# Editing an antibody against COX assembly mitochondrial protein

The surface this antibody covered on COX assembly mitochondrial protein was mostly helical, with a cluster of acidic side chains, a tyrosine and a proline. The binder was an Fv, a pair of heavy and light variable domains.

Target sequence: MESVCSTAEEPKLRHVEKDILIPKIMKDKAKELCSEQVKDFTKCCKDTGFLMVIKCQKENKLLKECLTGYYSDPAFYEECKAEYLKTREEHRAAQGVPHQEHSTSS

Starting design: VH: QVQLQESGPGLVKPSQTLSLTCTVSGYLSIDNKAWNWIRQHPGKGLEWIGYIVSEESIVYNPSLKSRVTISRDTSKNQFSLKLSSVTAADTAVYYCARLPPHGAYWGQGTLVTVSS VL: DVVMTQSPLSLPVTLGQPASISCRSSQSLLSRNGVNLLEWFQQRPGQSPRLLIYGASTRASGVPDRFSGSGSGTDFTLKISRVEAEDVGVYYCYQGFQLSRTFGQGTKLEIK

The predicted pose of the binder on its target:
């Protein structure tokens, strides 16, 4: 399967896709993957109220470290990009638009 | 709960293609996740072979790239390794794995011997 | 590719004594977000590798606190504060900074 669509070749992404849509998926996925850290920080904030800036620094640090681990991993970006592209293709198929990624008429 | 299991022939003749499959259980779908192949020669260290996220996102170790193909079958929750033109130097334990940043899972490994 | 160089390659240690393993990368593993994409794996005899440390310094779930990781950029260290019999095995550093992943050569820890 290598001759027609090279694995090294990447579809062109629009600026809104690269700068907004894929990063939003990354943010949502990382938040889900760091759910224990989110729960710990949220509980601390709820328990301490307006003092949370002082009282919850450890929980915030652990959450930030978890999230930035995902944001910094290029393989995680590829996972989120793959998910976005799959959703886009499913939407195009549901709207009756044939998939034309790089047909022989390219 | 998540488990990976390698399967395939344990003996391959020189010049043939080594072919392995990893079956993933404990996941609803392997789609849009990076799945890795790694090998370990007898008495040696770990050598990363490559990973697949999707048919549009595959990365290979440059030293093996000319001989390796990684593919997947999401309907079976499987991903596969093919290594062409094997020699005795390809004798190794082959692992499938999901690697960091979080949730590292390794298969138990399968020995593949390349011999006449 | 990023080359990962470990030292020592063989590490005999007396039970109860500390151990220290160095890993050096050919380029910085520090991301723009301030996270080092450097992991440590342990492979006990006859077993698959398991994750010990991720992000250079964060212990994975279930890893005893006698294991610690430190370092940034190109120089990283794994320390075991008091070596126990179950710590025998080979330790690998690993980088996830580039799409093309690489492991160090491994450090074999033995009880002398």
């Amino acid at each position: 399967m290598e001759s027609v669509c090279s694995t090294a070749e990447e579809p062109k992404l629009r600026h809104v896709e690269k700068d907004i849509l894929i990063p939003k998926i990354m943010k949502d996925k990382a938040k889900e993957l760091c759910s224990e850290q989110v729960k710990d920080f949220t509980k601390c904030c709820k328990d301490t109220g307006f003092l949370m800036v002082i009282k919850c620094q450890k929980e915030n640090k652990l959450l930030k470290e978890c999230l930035t681990g995902y944001y910094s991993d290029p393989a995680f970006y590829e996972e989120c990009k793959a998910e976005y592209l799959k959703t886009r293709e499913e939407h195009r198929a549901a709207q009756g638009v044939p998939h034309q990624e790089h047909s022989t008429s390219s | 709960q998540v488990q990976l299991q390698e399967s395939g022939p344990g003996l391959v003749k020189p010049s043939q293609t080594l072919s392995l499959t990893c079956t993933v259980s404990g996941y609803l779908s392997i789609d849009n996740k990076a799945w890795n192949w790694i090998r370990q020669h007898p008495g040696k260290g770990l050598e990363w072979i490559g990973y697949i996220v999707s048919e549009e996102s595959i990365v290979y170790n440059p030293s093996l790239k000319s001989r390796v193909t990684i593919s997947r079958d999401t309907s079976k929750n499987q991903f596969s390794l093919k290594l062409s033109s094997v020699t005795a130097a390809d004798t190794a334990v082959y692992y499938c794995a999901r690697l960091p940043p979080h949730g590292a899972y390794w298969g138990q490994g399968t020995l593949v011997t390349v011999s006449s | 590719d990023v080359v990962m160089t470990q030292s020592p390659l063989s590490l005999p240690v007396t039970l109860g004594q500390p151990a220290s393993i160095s890993c050096r990368s050919s380029q910085s593993l520090l991301s723009r977000n301030g996270v080092n994409l450097l992991e440590w794996f342990q492979q006990r005899p006859g077993q698959s590798p398991r994750l010990l440390i991720y992000g250079a310094s964060t212990r994975a779930s279930g890893v005893p606190d006698r294991f610690s990781g430190s370092g940034s950029g190109t120089d990283f260290t794994l320390k075991i504060s008091r070596v126990e019999a179950e710590d025998v095995g080979v330790y690998y550093c690993y980088q996830g900074f580039q799409l093309s992943r690489t492991f160090g050569q491994g450090t074999k820890l033995e009880i002398k």

Every structure and binding outcome here came from computational prediction, not measurement. Binder residues carry H: (heavy) or L: (light), target residues have no prefix, and numbering is sequential along each chain. Each round edited the incumbent, the best design so far, and only an improvement replaced it.

## Round 1

Changing H:glutamate 56 to asparagine left predicted binding essentially unchanged. The glutamate, in CDR-H2, had only grazed Glu9, and the asparagine found no lasting partner, so little seemed to be at stake.

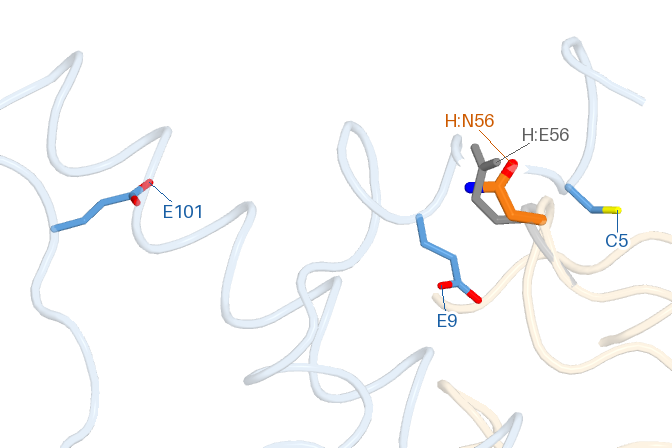
H:glutamate 56 to asparagine with Cys5, Glu9 and Glu101, showing the old side chain in gray, the new in orange and target residues in blue. The close-ups each come from a single predicted structure, whose polar contacts are dashed; a bond that most other predictions lack is treated as absent in the text.

## Round 2

With H:asparagine 32 to glutamine and H:serine 57 to aspartate, computed binding went down sharply. The pose shifted, and position H:32 left Ala82 and Glu83 for Leu33. H:Asp57 lost the serine's hydrogen bond to Glu78 and, although bonded to the Glu79 backbone, sat near that residue's negative charge. New contacts formed elsewhere, but the H:Asp31 salt bridge to Lys86 broke. Charge repulsion plausibly contributed.

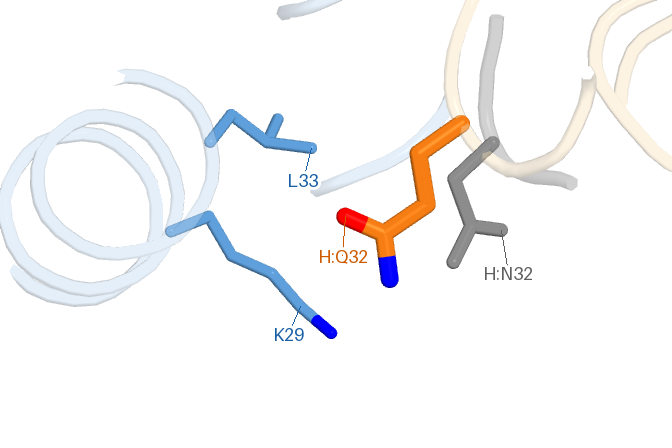
H:asparagine 32 to glutamine with Lys29 and Leu33, the old binder laid onto the new pose.

## Round 3

Pairing H:serine 54 to phenylalanine with L:leucine 37 to isoleucine greatly reduced predicted binding. H:Ser54 had brushed Ala82, and L:Leu37 had rested against Ser72. The variant could not be placed reliably, so contacts could not show whether aromatic bulk or altered branching was responsible.

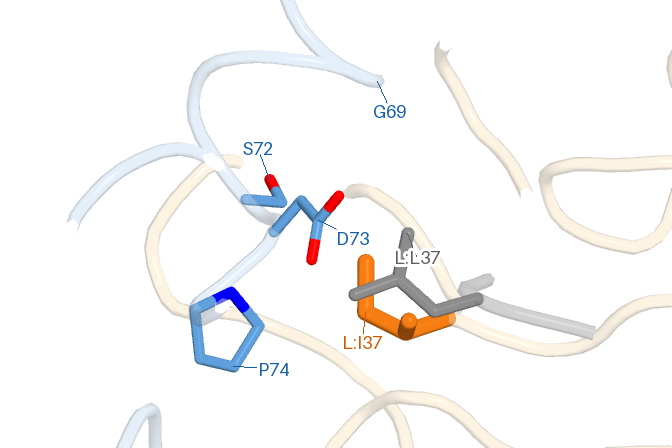
L:leucine 37 to isoleucine with Gly69, Ser72, Asp73 and Pro74.

## Round 4

Changing H:alanine 34 to serine improved predicted binding. The CDR-H1 alanine had lain against Glu79 and hydrogen bonded to it through its own backbone. Serine kept that bond and added another, suggesting that a small hydroxyl suited this spot beside the acid. This became the incumbent.

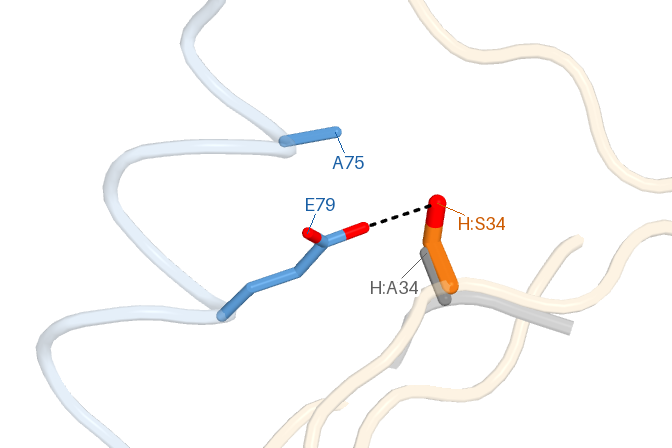
H:alanine 34 to serine with Ala75 and Glu79.

## Round 5

The design with H:valine 53 to serine and L:serine 31 to asparagine was far inferior by the score. The valine had leaned on Glu78 and Glu79, while L:Ser31 had hydrogen bonded to Ser72. Disturbing either contact could have mattered, but no trustworthy pose emerged to show which.

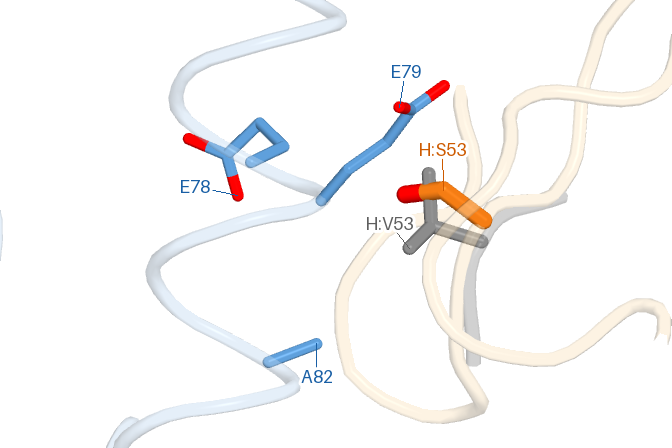
H:valine 53 to serine with Glu78, Glu79 and Ala82, overlaid on the earlier pose.

## Round 6

Editing L:phenylalanine 97 to asparagine made little difference to computed binding. Both side chains, in CDR-L3, only skimmed Pro74, so the aromatic ring appeared dispensable.

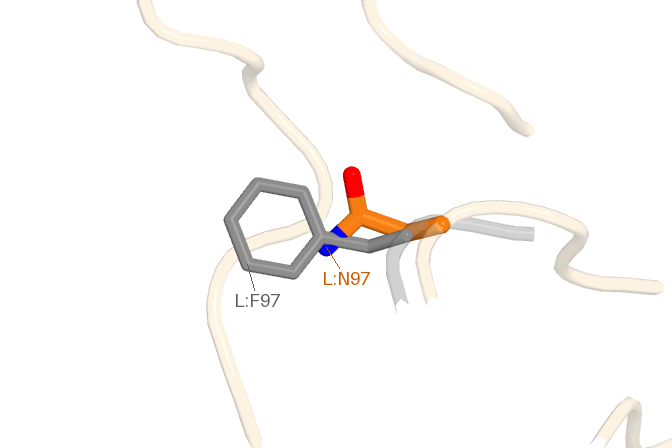
L:phenylalanine 97 to asparagine, with no target residue close enough to draw.

## Round 7

After H:proline 101 to lysine and L:phenylalanine 97 to leucine, computed binding went up. The CDR-H3 lysine kept proline's packing against Gly69, Tyr70 and Asp73, adding a salt bridge to Asp73 and a backbone hydrogen bond to Tyr70. Lysine offers a positive charge and a backbone NH, both of which proline lacks. Its neighbors H:Pro100 and H:His102 also gained contacts, while L:Leu97 stayed peripheral. The lysine seemed the likelier cause, though it was never tested alone. Both edits were carried forward.

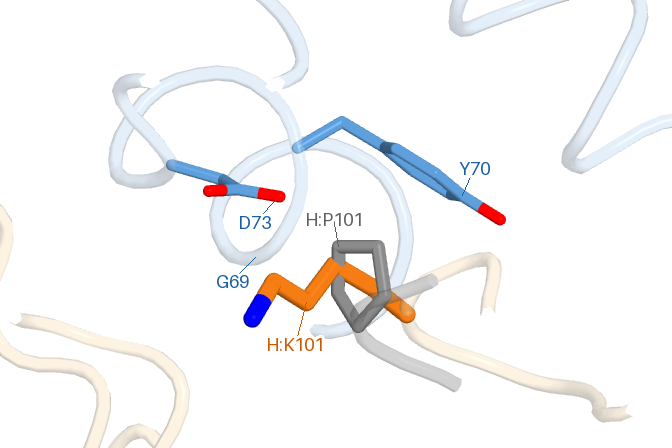
H:proline 101 to lysine with Gly69, Tyr70 and Asp73.

## Round 8

With H:lysine 33 to leucine, predicted binding held steady. Either residue scarcely reached Glu79, suggesting that a positive charge merely near the acid contributed little.

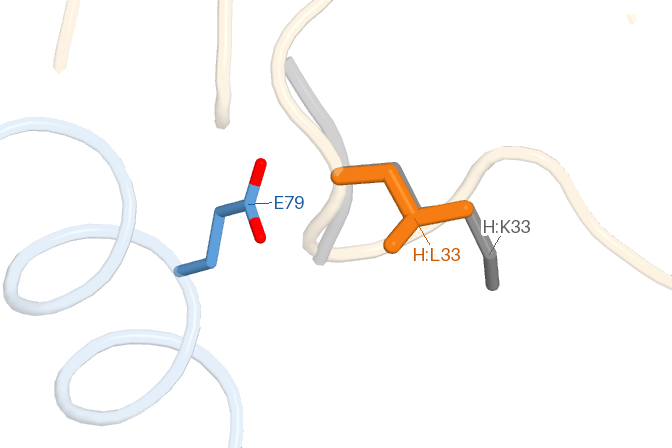
H:lysine 33 to leucine with Glu79.

## Round 9

Together, L:glycine 96 to asparagine and L:arginine 101 to phenylalanine were expected to hurt binding badly. Position L:96 remained marginal. L:Phe101 settled against Pro74 but could not replace arginine's salt bridge to Asp73. Hydrogen bonds from H:Lys101 to Tyr70 and L:Thr58 to Glu65 also disappeared. The lost charge pair was a likely cause, although the edits were not separated.

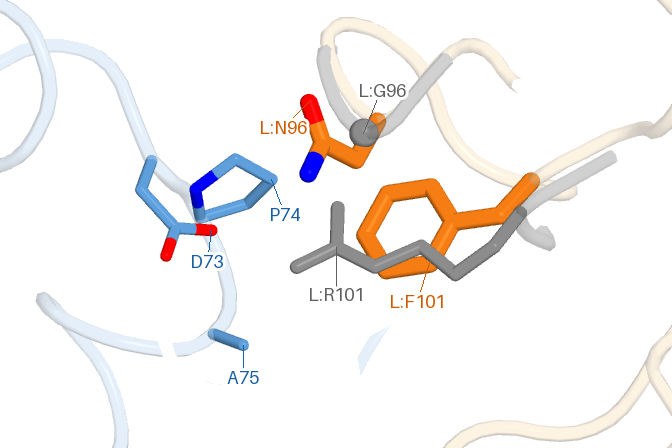
L:arginine 101 to phenylalanine and L:glycine 96 to asparagine with Asp73, Pro74 and Ala75.

## Round 10

Combining H:proline 100 to leucine with H:histidine 102 to asparagine gave a design superior by the score. Proline had packed against Tyr70, whereas leucine only brushed it and Leu33. Asparagine preserved histidine's hydrogen bonds to Tyr70 and the Leu33 backbone, and still lay against Cys66 and Tyr70, but lost the packing with Leu33. These contacts did not explain the gain. Both edits joined the incumbent.

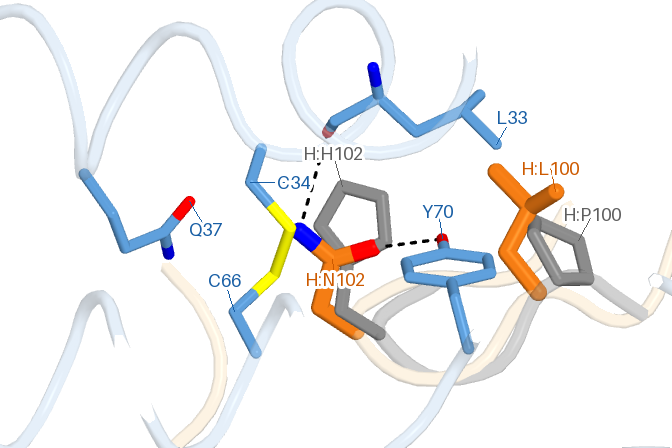
H:histidine 102 to asparagine and H:proline 100 to leucine with Leu33, Cys34, Gln37, Cys66 and Tyr70.

## Round 11

Changing L:glutamine 98 to threonine left computed binding about level. Both polar side chains sat at the fringe of the interface, hardly meeting Pro74.

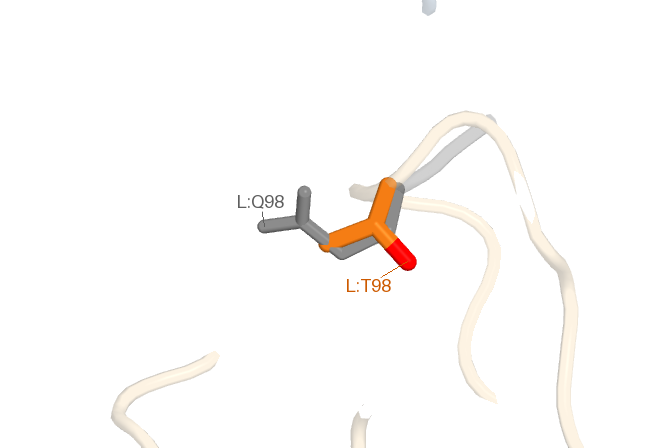
L:glutamine 98 to threonine, with no target residue near enough to show.

## Round 12

H:lysine 33 to leucine, now with H:glycine 103 to arginine, was expected neither to help nor to hurt. Position H:33 again just grazed Glu79. Where glycine had lacked a steady partner, arginine hydrogen bonded to the backbone of the target's Leu33, and H:Leu100 gained packing. The extra contacts brought no evident benefit.

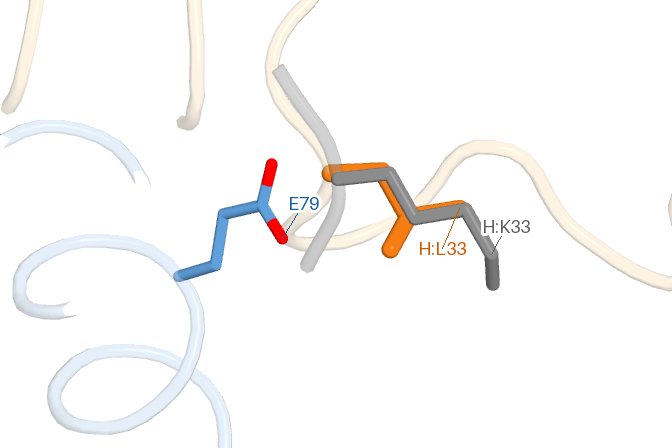
H:lysine 33 to leucine beside Glu79.

## Round 13

The variant with H:valine 53 to isoleucine and L:glycine 96 to serine roughly tied the incumbent by the score. Isoleucine, also branched and nonpolar, preserved valine's packing against Glu78 and Glu79. L:Ser96, like the glycine, made only glancing contact around Asp73.

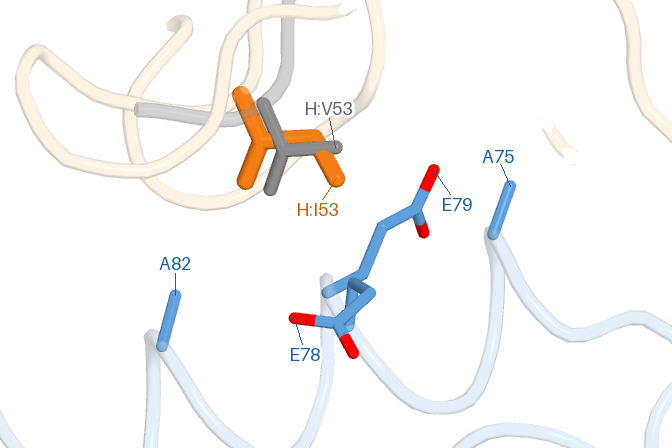
H:valine 53 to isoleucine with Ala75, Glu78, Glu79 and Ala82.

## Round 14

On its own, H:serine 57 to aspartate reduced predicted binding severely. Serine had hydrogen bonded to Glu78, and the variant had no dependable pose. Repulsion from Glu78 and Glu79 was the natural inference, and this edit may also have accounted for round 2.

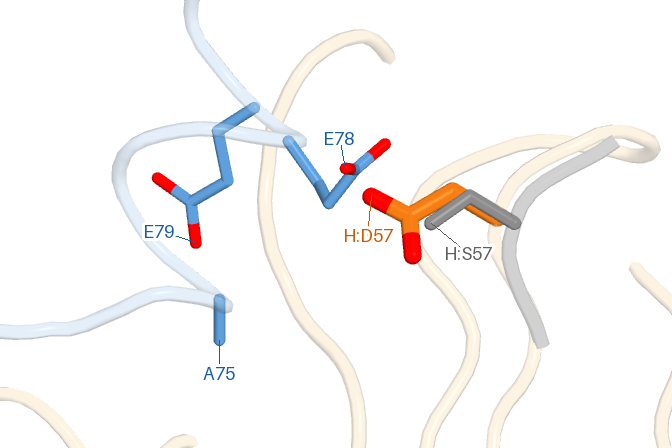
H:serine 57 to aspartate with Ala75, Glu78 and Glu79, overlaid on the earlier pose.

## Round 15

With H:serine 57 to asparagine and L:leucine 99 to serine, computed binding barely moved. Asparagine kept the hydrogen bond to Glu78 and packed against it, while L:Ser99 gave up most of leucine's contact with Pro74. Because asparagine is shaped like aspartate but neutral, this pointed to charge as aspartate's problem.

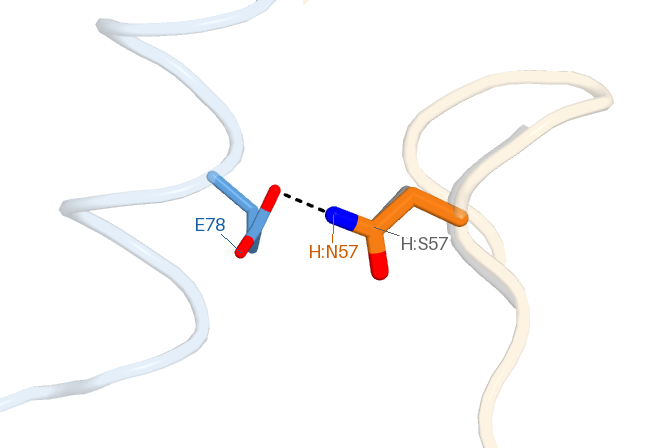
H:serine 57 to asparagine with Glu78.

## Round 16

Editing H:asparagine 32 to threonine and L:leucine 99 to tryptophan left predicted binding much as it was. Threonine took over the packing against Ala82 and Glu83. The larger tryptophan retained Pro74 and reached Glu78, without apparent reward.

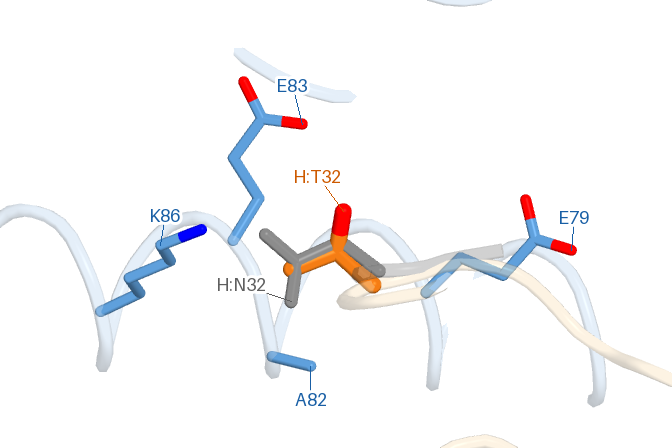
H:asparagine 32 to threonine with Glu79, Ala82, Glu83 and Lys86.

## Round 17

L:asparagine 33 to tyrosine plus L:serine 100 to valine was about neutral by the score. In CDR-L1, tyrosine kept the Thr68 contact and traded a hydrogen bond to Ser72 for packing against Tyr71 and Ser72, perhaps an even exchange. Neither residue at L:100 engaged the target steadily.

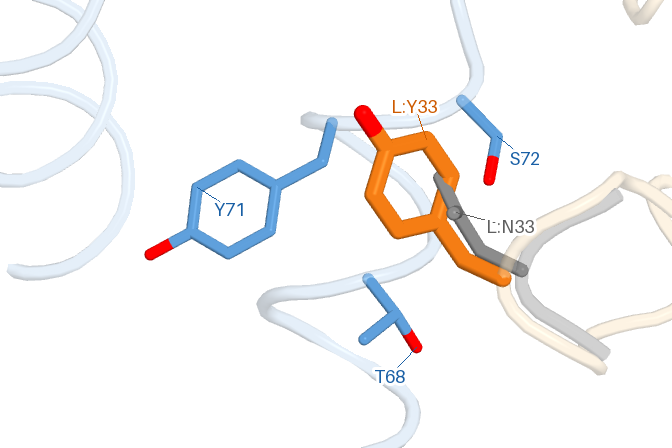
L:asparagine 33 to tyrosine with Thr68, Tyr71 and Ser72.

## Round 18

After H:aspartate 31 to valine and L:leucine 99 to serine, computed binding stayed about the same. The salt bridge to Lys86 vanished and contact with Pro74 faded, while H:Asn32 gained a hydrogen bond to the Glu83 backbone. The bridge was apparently either minor or compensated for.

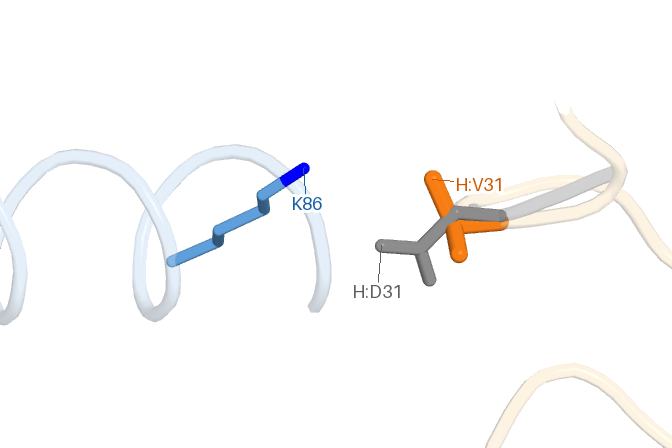
H:aspartate 31 to valine with Lys86.

## What the target wants

The best design came from round 10 and was far superior to the start by the score, with a confidently predicted interface. It carried H:alanine 34 to serine, H:proline 100 to leucine, H:proline 101 to lysine, H:histidine 102 to asparagine and L:phenylalanine 97 to leucine.

Final design: VH: QVQLQESGPGLVKPSQTLSLTCTVSGYLSIDNKSWNWIRQHPGKGLEWIGYIVSEESIVYNPSLKSRVTISRDTSKNQFSLKLSSVTAADTAVYYCARLLKNGAYWGQGTLVTVSS VL: DVVMTQSPLSLPVTLGQPASISCRSSQSLLSRNGVNLLEWFQQRPGQSPRLLIYGASTRASGVPDRFSGSGSGTDFTLKISRVEAEDVGVYYCYQGLQLSRTFGQGTKLEIK

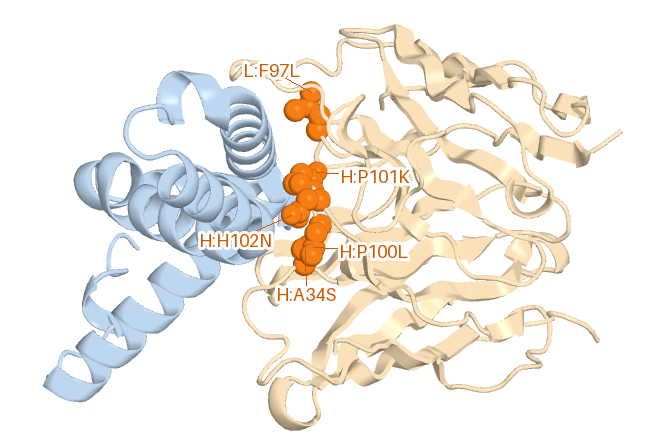
The whole final complex, with the target pale blue, the binder pale orange and side chains that differ from the start as orange spheres.

The predictions favored direct partners for the target's acids: positive H:Lys101 and L:Arg101 at Asp73, a small hydroxyl at H:34 joining H:Arg98 at Glu79, and a neutral hydrogen bonder at H:57 for Glu78. Around these, the favored design had a branched nonpolar residue at H:53, H:Asn102 bonded to Tyr70 and the Leu33 backbone, and L:Ser31 and L:Leu37 against Ser72. Positions H:31, H:33, L:33 and L:97 to L:99 tolerated varied chemistry.

Above all, the predictions argued against a negative charge at H:57. Less certainly, because the edits came in pairs, they discouraged removing the charge at L:101, adding bulk at H:54, making H:53 small and polar, or disturbing L:Ser31 and L:Leu37.